# An antibody Fv against a molybdopterin converting factor subunit

The target is the molybdopterin converting factor small subunit from Nocardia.

Target sequence: MTVRFVLPPSWPTLVGADLSELSTQATTIGQALTWLVDQHPIFGERIFDGERLAPWTIVCLNNTHILDLDTPIPAGDHELQIIPALVGG

Starting Fv, with VH and VL each numbered sequentially: VH: EVQLVQSGAEVKKPGESLRISCKGSGYTFTNLIVEWVRQMPGKGLEWMGDIDLDDSDTTYSPSFQGHVTISADKSISTAYLQWSSLKASDTAMYYCARGIYGIHPALAYWGQGTLVTVSS VL: DIVMTQTPLSLPVTPGEPASISCKSSQSLYDSDLEDNLVTWYLQKPGQSPQLLIYWSYIRFSGVPDRFSGSGSGTDFTLKISRVEAEDVGVYYCQNGYEYPLTFGQGTKLEIK

Structure prediction before any mutation:
């Protein structure tokens, strides 16, 4: 299962690097996101709140909102989009 | 795992008072705003108003302002919808609903509904 | 108040065929901070509470099949079902999420013919 990341536009500038072609092999959403944080630890607190998805970040697999890190990733190529939530906090 | 459980069906006469309830459980990343929605028999959905369980900040649809009271008890995660004097036109299904943090006002979780029948 | 106008109000469909529902708002639902259109779609199956299908015009909620898709911008929005199944029967509602009051469309009743 190949997952290509679509990150918020500001994240590449946080790390001073080109992140336009980040991809990984993963079988669950949690595995993919853990891999991303392993590559760039500064994203950890943006993505996770402890062991759960952070409420300030929306994660979509191909335009489907994902609530559960154990959500399996089906066969084929996929897009994992990370969207910052715009709440008053 | 998130559940909104509403109080049971009610059969009332015009002029009687009524309070129905909506209790949340499952305590995930849901926001604290409880929405109330009316559905008259054979009709569509109507937004009535909402309440923030944290501070009891309440907003009413102009169509319902002064006709119902929305309140809450934060200590038991419960919102209420109340009439001081029911009318036959209040006969409807009443739903409570809540959104997820960050996507308000999209309503991700709905109660089972409370059927209120007001007849003479 | 924002008026949400759905067409058609009744939609008989043969199983396996596509379906399309239009929702037009009386003013733009575009939120410049979110850079998204704040329209939400629900399905109410017979005898059930409404369930969230799509929010911000195009994002499917968790558990919603990918045969459902949403599109549109400004004042014109569309819900599409690529291949209707028997379980898709019910009434579809769009809702304004841009400003209070959070008005609904009239509903579109989808039926198998």
């Amino acid at each position: 299962m190949t997952v290509r990341f679509v990150l918020p536009p500001s994240w590449p500038t946080l790390v001073g690097a080109d992140l336009s072609e980040l991809s990984t092999q993963a079988t669950t959403i949690g595995q993919a996101l853990t891999w991303l944080v392993d590559q760039h630890p500064i994203f950890g607190e943006r993505i996770f709140d402890g062991e759960r998805l952070a409420p300030w970040t929306i994660v979509c697999l191909n335009n489907t909102h994902i609530l559960d890190l154990d959500t399996p990733i089906p066969a084929g190529d996929h897009e994992l989009q990370i969207i910052p939530a715009l709440v008053g906090g | 795992e998130v559940q909104l459980v509403q109080s049971g069906a009610e059969v009332k006469k015009p002029g009687e008072s009524l309070r129905i309830s909506c209790k949340g459980s499952g305590y995930t990343f849901t926001n604290l705003i409880v929405e109330w929605v009316r559905q008259m028999p054979g009709k569509g959905l109507e937004w009535m108003g909402d309440i923030d369980l944290d501070d009891s900040d309440t907003t009413y649809s102009p169509s319902f302002q002064g006709h119902v009271t929305i309140s809450a008890d934060k200590s038991i995660s419960t919102a209420y919808l109340q009439w001081s004097s029911l009318k036959a036109s209040d006969t409807a299904m009443y739903y409570c609903a809540r959104g997820i943090y960050g996507i308000h006002p999209a309503l991700a979780y709905w109660g089972q509904g409370t059927l209120v029948t007001v007849s003479s | 108040d924002i008026v949400m106008t759905q067409t058609p109000l009744s939609l008989p469909v043969t199983p396996g065929e596509p379906a399309s529902i239009s929702c037009k708002s009386s003013q733009s639902l575009y939120d410049s901070d979110l850079e998204d259109n704040l329209v939400t779609w629900y399905l109410q199956k017979p005898g059930q509470s409404p369930q969230l299908l799509i929010y911000w015009s195009y994002i499917r909620f968790s558990g919603v099949p990918d045969r459902f898709s949403g599109s549109g911008s400004g004042t014109d929005f569309t819900l599409k079902i690529s291949r209707v199944e028997a379980e898709d029967v019910g009434v579809y509602y769009c809702q304004n999420g841009y400003e209070y009051p959070l008005t609904f469309g009239q509903g579109t009743k989808l039926e198998i013919k």

All structures and binding outcomes here are computed predictions, with no experiments behind them.

## CDR-L2 and the neighboring loops

The VH T30I + VL Y58W mutant is predicted to bind more strongly than the starting Fv. In CDR-L2, tryptophan keeps the tyrosine's contact with target N63 and also reaches target I83, although VL I59 slips off target C60. Neither residue at VH 30 holds a contact. The larger ring covering a hydrophobic strand residue is the likely explanation, but the substitutions are not tested separately. Both enter the parent sequence, the best design so far, on which each new mutant is built.

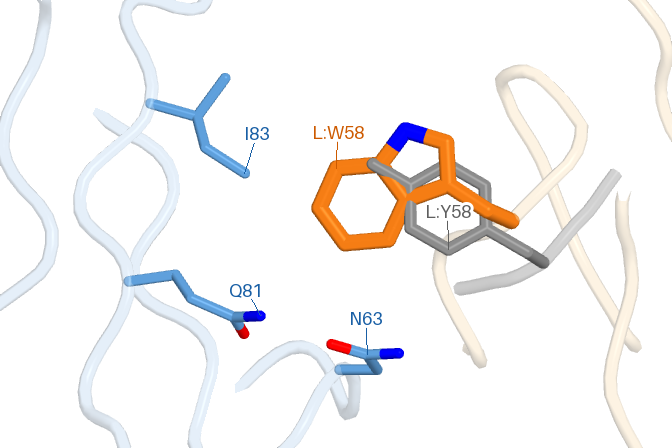
VL Y58W beside target N63, Q81 and I83, with the old side chain gray, the new one orange and target residues blue. These views use one predicted model apiece and draw its polar contacts as dashes; the description keeps to bonds found in a majority of the models.

For VH I100A + VL D33E, the prediction is reduced binding. The CDR-H3 isoleucine grazes target H65 and L67, and alanine is too short to follow it there. VL 33 makes no lasting contact either way. Even light hydrophobic cover may matter, and the parent sequence stays.

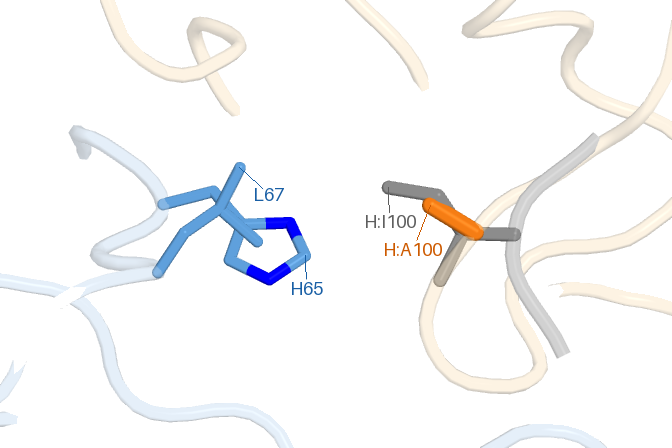
VH I100A with target H65 and L67.

Binding after VH H104L + VL D36Q is predicted to be stronger. Neither residue at VH 104 engages the target, while the new CDR-L1 glutamine only brushes target I83. Elsewhere, VL W56 gains contact with target A85. The benefit may be indirect, through how the loops settle, and both substitutions are carried forward.

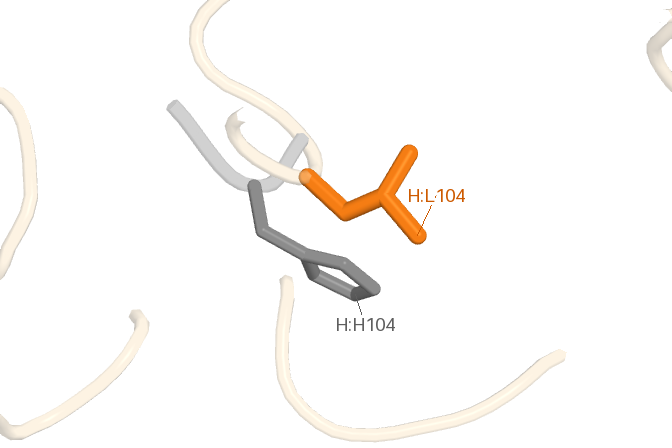
VH H104L, with no target residue near enough to be drawn.

Relative to the parent sequence, VH Y109W + VL I59K seems to strongly disfavor complex formation in the model. In the parent, VL I59 lies against target C60 and H65, and VH Y109 skims target L67. The mutant cannot be placed reliably, so its contacts are unknown. Burying a lysine charge where isoleucine sat is a plausible cost. Neither substitution is kept.

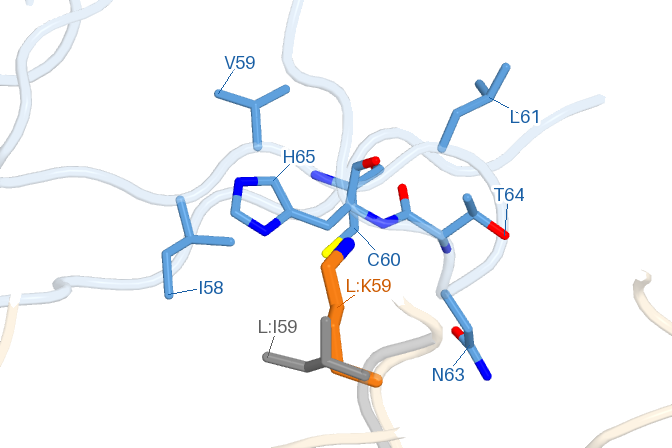
VL I59K, overlaid on the earlier design's pose, with target I58, V59, C60, L61, N63, T64 and H65.

Under VL E35K + VL I59T, predicted affinity falls sharply, and the parent sequence stands. Threonine, smaller and more polar than isoleucine, only grazes target C60, N63 and H65, and VL 35 loses a faint contact with target P9. Around them, VL Y55, W56 and W58 lose contact with target I58, A85 and I83, respectively. New backbone hydrogen bonds and a contact between VH Y27 and target R52 apparently cannot compensate. VL I59 may help seat the whole aromatic cluster.

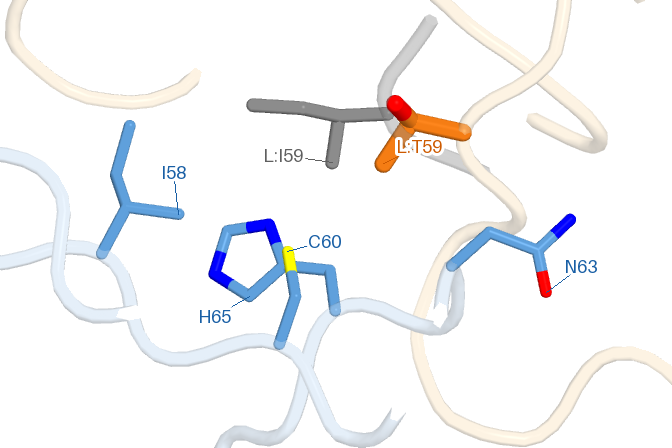
VL I59T with target I58, C60, N63 and H65.

## The VH loops and target R52 and P55

The VH F29S + VH L32D + VH Y101E + VH I103V mutant is expected to bind about as well as the parent sequence, which is retained. Serine gives up the phenylalanine's contacts with target R52 and P55, and VH 32 stays out of contact. In CDR-H3, glutamate still rests on target P55 and valine on target I58. VL I59 gains target I83 while VL W56 loses target A85, so gains and losses may cancel.

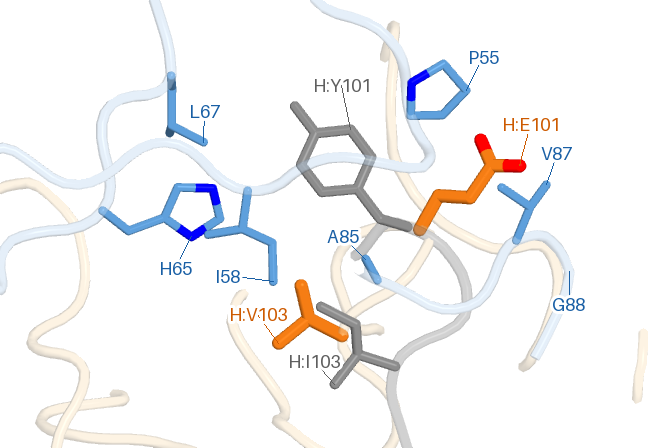
VH Y101E and VH I103V with target P55, I58, H65, L67, A85, V87 and G88.

For VH F29A + VL L34H, the prediction is essentially unchanged binding. Alanine keeps only a trace of contact with target P55, histidine abandons the leucine's contact with target V87, and VL W56 again loses target A85. These contacts look dispensable in this background. Neither substitution is adopted.

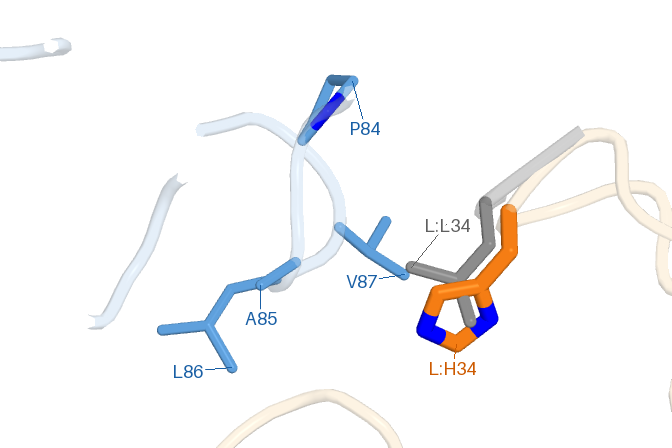
VL L34H with target P84, A85, L86 and V87.

Binding after VH Y101E + VH P105G + VH A106V + VL F61Y is predicted to be stronger. This time the glutamate forms a salt bridge with target R52 while staying against target P55. VH 105 and 106 make no lasting contact before or after. VL Y61 lightly touches target T64, H65 and L67, where phenylalanine sat firmly against L67, and VH F29 leaves target P55.

The charge pair is an attractive explanation, but the earlier mutant carrying VH Y101E had neither the bridge nor a gain. The neighboring substitutions may help CDR-H3 aim the carboxylate. All four join the parent sequence, in which VH F29 now meets target L67 and VL L34 meets target A85.

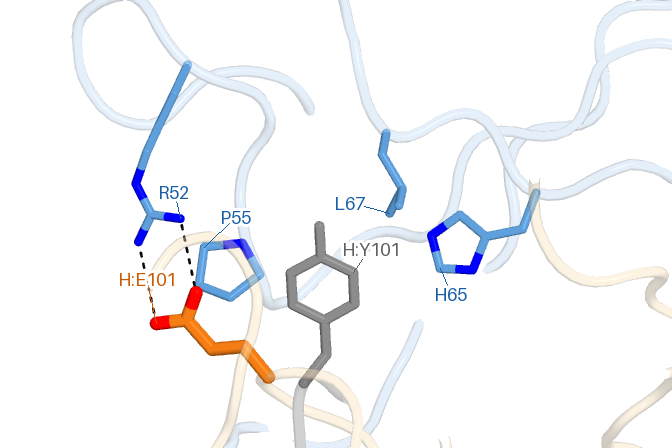
VH Y101E with target R52, P55, H65 and L67.

Relative to this parent sequence, VH F29N + VH E101Q + VL Y61F + VL S62R seems to disfavor the modelled complex and is set aside. Glutamine preserves the contact with target P55 but has no charge to pair with target R52. VH 29 loses target L67, VL F61 only grazes target T64, and arginine at VL 62 keeps the serine's contact with L67. The missing salt bridge is a reasonable suspect among several.

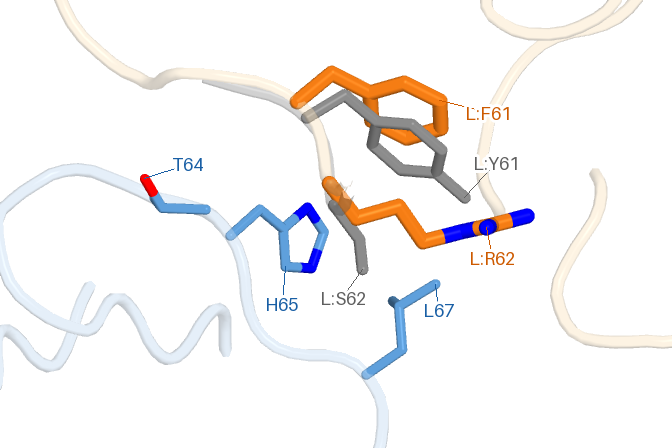
VL S62R and VL Y61F with target T64, H65 and L67.

## VL 55, VL 60 and the target loop from N62 to H65

Under VL L34T + VL Y55T, predicted affinity drops steeply, so the parent sequence stays. The framework tyrosine VL Y55 lies against target I58 and H65 and hydrogen-bonds to H65. Threonine also has a hydroxyl but lacks the reach, and it keeps none of these contacts. VL 34 shifts from target A85 to L86, and VH G102 gains a backbone hydrogen bond with L86. The salt bridge and the contact of VL W56 with target A85 both disappear, suggesting a disturbance across the interface.

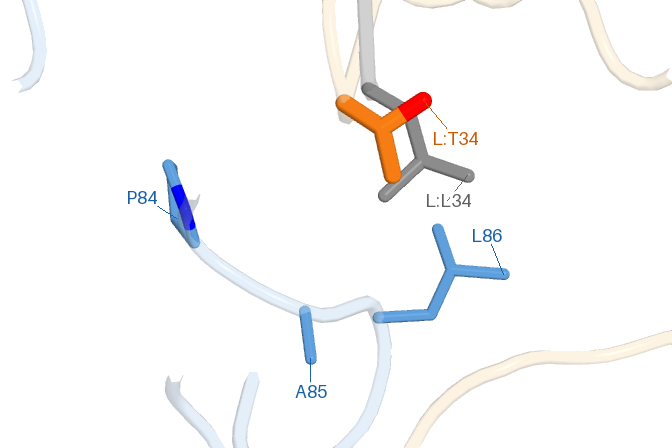
VL L34T with target P84, A85 and L86.

The VH G102E + VL R60Y mutant is predicted to bind more weakly than the parent sequence and is not kept. Tyrosine preserves the arginine's backbone hydrogen bonds with target N63 and H65, but trades its hydrogen bond to target T64 for packing against N63 and T64. Where glycine made only glancing contacts, VH E102 fits against target P55 and L86 and bonds to the P55 backbone. VH I30 also reaches P55. However, the salt bridge is lost, as is the contact of VL S62 with target L67. Added packing apparently does not repay these losses.

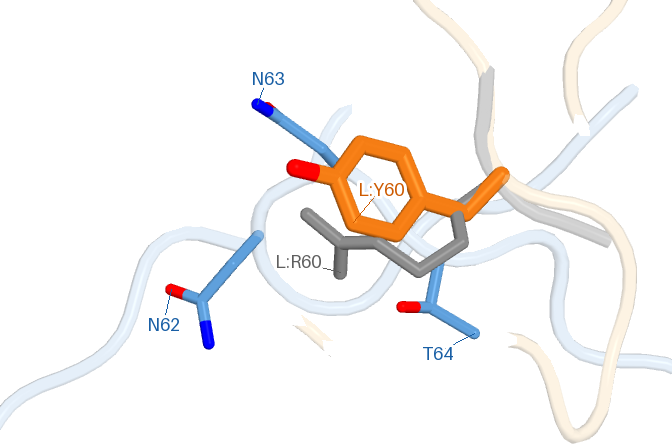
VL R60Y with target N62, N63 and T64.

For VL L34Y + VL Y55F + VL R60Y + VL Y61F, the prediction is greatly reduced binding. Phenylalanine at VL 55 still touches target H65 but has no hydroxyl to bond with it, and it loses target I58. VL Y60 again lacks the hydrogen bond to target T64, and both VL 61 and VL S62 leave target L67. VL Y34 spans target A85 and L86. The lost hydrogen bonds to this polar loop probably contribute, and the parent sequence is unchanged.

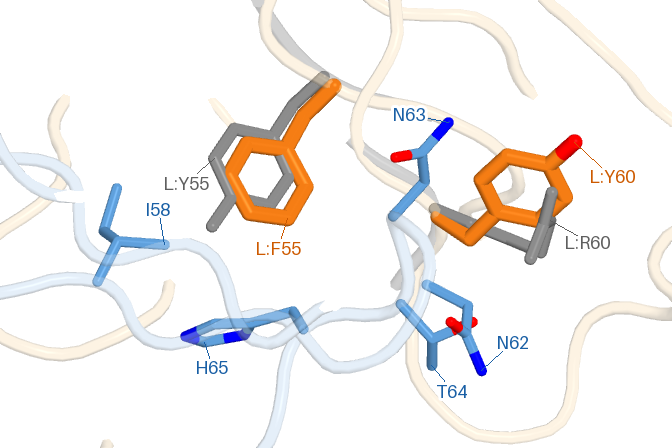
VL R60Y and VL Y55F with target I58, N62, N63, T64 and H65.

Binding after VL Y55H + VL R60K is predicted to be weaker, and neither is adopted. Here the hydrogen bonds survive: histidine bonds to target H65, and lysine keeps those of the arginine while also leaning on target N63. What goes is the packing of VL 55 against target I58 and H65, and of VL S62 against target L67. Hydrogen bonds alone seem insufficient, and tyrosine may suit VL 55 because it supplies both a broad ring and a hydroxyl.

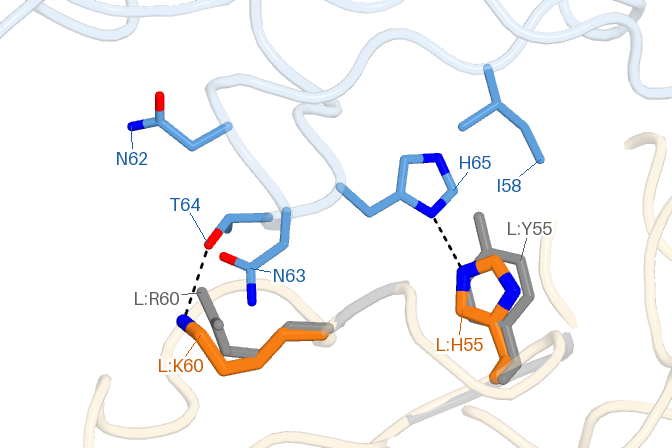
VL R60K and VL Y55H with target I58, N62, N63, T64 and H65.

## The flanks at target L67 and A85

Relative to the parent sequence, VH Y109W + VL L34P seems to disfavor complex formation in the model and is dropped. Tryptophan loses the tyrosine's faint contact with target L67. Proline leaves target A85 and just grazes P84 and L86, while VH G102 gains a backbone hydrogen bond with L86. Proline may also constrain CDR-L1. The loss is milder than with VH Y109W + VL I59K, hinting that the lysine contributed to that larger drop.

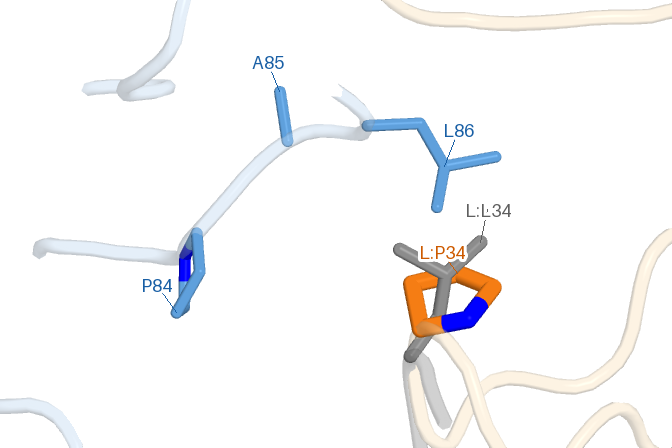
VL L34P with target P84, A85 and L86.

Under VL Y61F + VL G97S, predicted affinity hardly moves, and the parent sequence is retained. Phenylalanine still brushes target T64 and L67, though no longer H65, and VL 97 in CDR-L3 makes no lasting contact either way. The hydroxyl at VL 61 seems to matter little, so its removal is unlikely to explain the earlier losses in mutants containing VL Y61F.

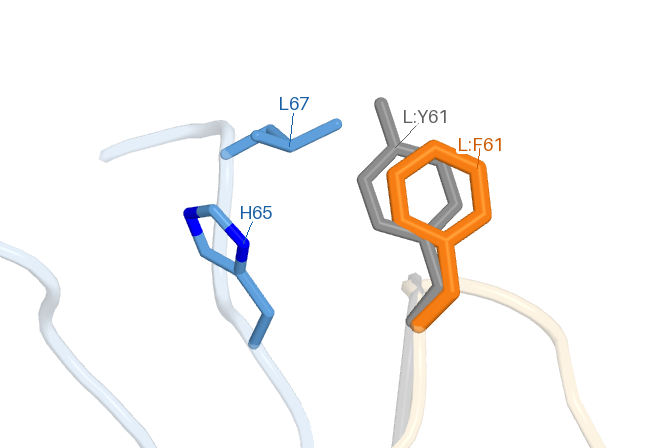
VL Y61F with target H65 and L67.

The VH E101N + VL L34I mutant is expected to bind more weakly than the parent sequence, which stays. Asparagine, short and neutral, loses the salt bridge with target R52 and scarcely reaches target P55, which VH I30 now contacts. Isoleucine moves VL 34 from target A85 to L86, and VL W56 loses A85 as well. Either the lost charge pair or the uncovered alanine could be responsible.

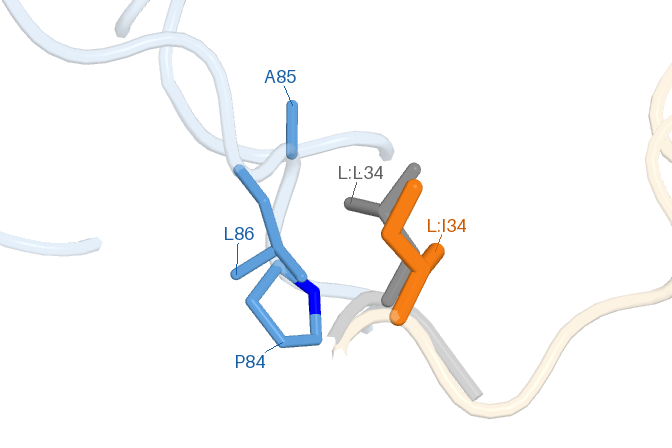
VL L34I with target P84, A85 and L86.

For VH E101R + VL L34I + VL I59T + VL S62G, the prediction is far weaker binding, and none is kept. No reliable complex emerges, so only the parent's contacts can guide us. Arginine would put a positive charge near target R52, threonine would thin the hydrophobic cover over target C60 and H65, and glycine would remove the side chain beside target L67. VL 34 might again leave target A85. The contributions cannot be separated.

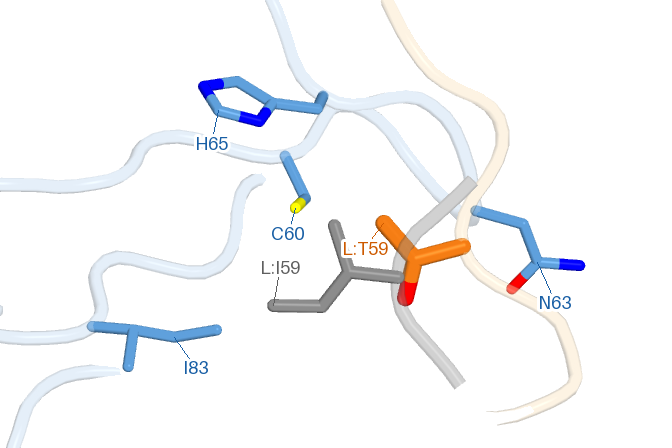
VL I59T with target C60, N63, H65 and I83.

## What the target asks of a binder

The best design carries VH T30I + VH Y101E + VH H104L + VH P105G + VH A106V + VL D36Q + VL Y58W + VL F61Y. Its interface is modelled with confidence, and its predicted binding is far better than that of the starting Fv.

Final sequence: VH: EVQLVQSGAEVKKPGESLRISCKGSGYTFINLIVEWVRQMPGKGLEWMGDIDLDDSDTTYSPSFQGHVTISADKSISTAYLQWSSLKASDTAMYYCARGIEGILGVLAYWGQGTLVTVSS VL: DIVMTQTPLSLPVTPGEPASISCKSSQSLYDSDLEQNLVTWYLQKPGQSPQLLIYWSWIRYSGVPDRFSGSGSGTDFTLKISRVEAEDVGVYYCQNGYEYPLTFGQGTKLEIK

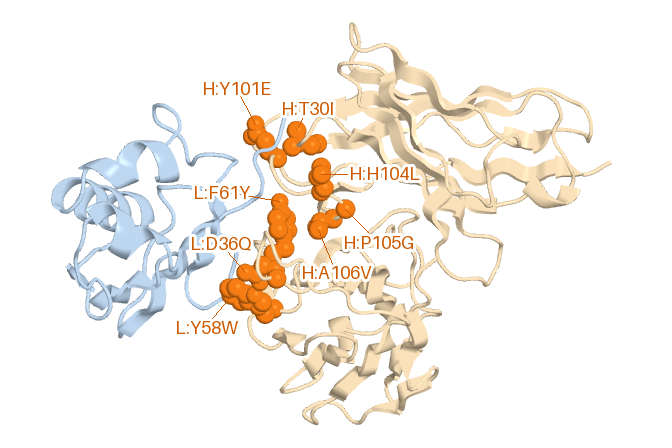
The final complex, with the target pale blue, the binder pale orange and side chains that differ from the start as orange spheres.

The predictions favor hydrophobic cover over the target's strands, supplied mostly by VL. VL W56 spans target I58, I83 and A85, VL W58 spans target N63, Q81 and I83, and VL I59 covers target C60 and H65. CDR-H3 adds aliphatic contacts, with VH I100 at target H65 and VH I103 at target I58.

At the target's polar loop, they favor tyrosine at VL 55, both packing against and bonding to H65, and arginine at VL 60, bonding to T64 and through its backbone to N63 and H65. Near target R52 they favor glutamate at VH 101, provided it is positioned to form the salt bridge. On the flanks, VL L34 meets target A85, and VH F29 and VL S62 meet target L67. VH 29, VH 103 and VL 61 show some tolerance.

The predictions argue against polar or charged residues at VL 59, replacing VL Y55 or R60, shortening VH I100, and removing or reversing the charge of VH E101. Every mutant combines substitutions, so these preferences remain inferences from the pattern of results.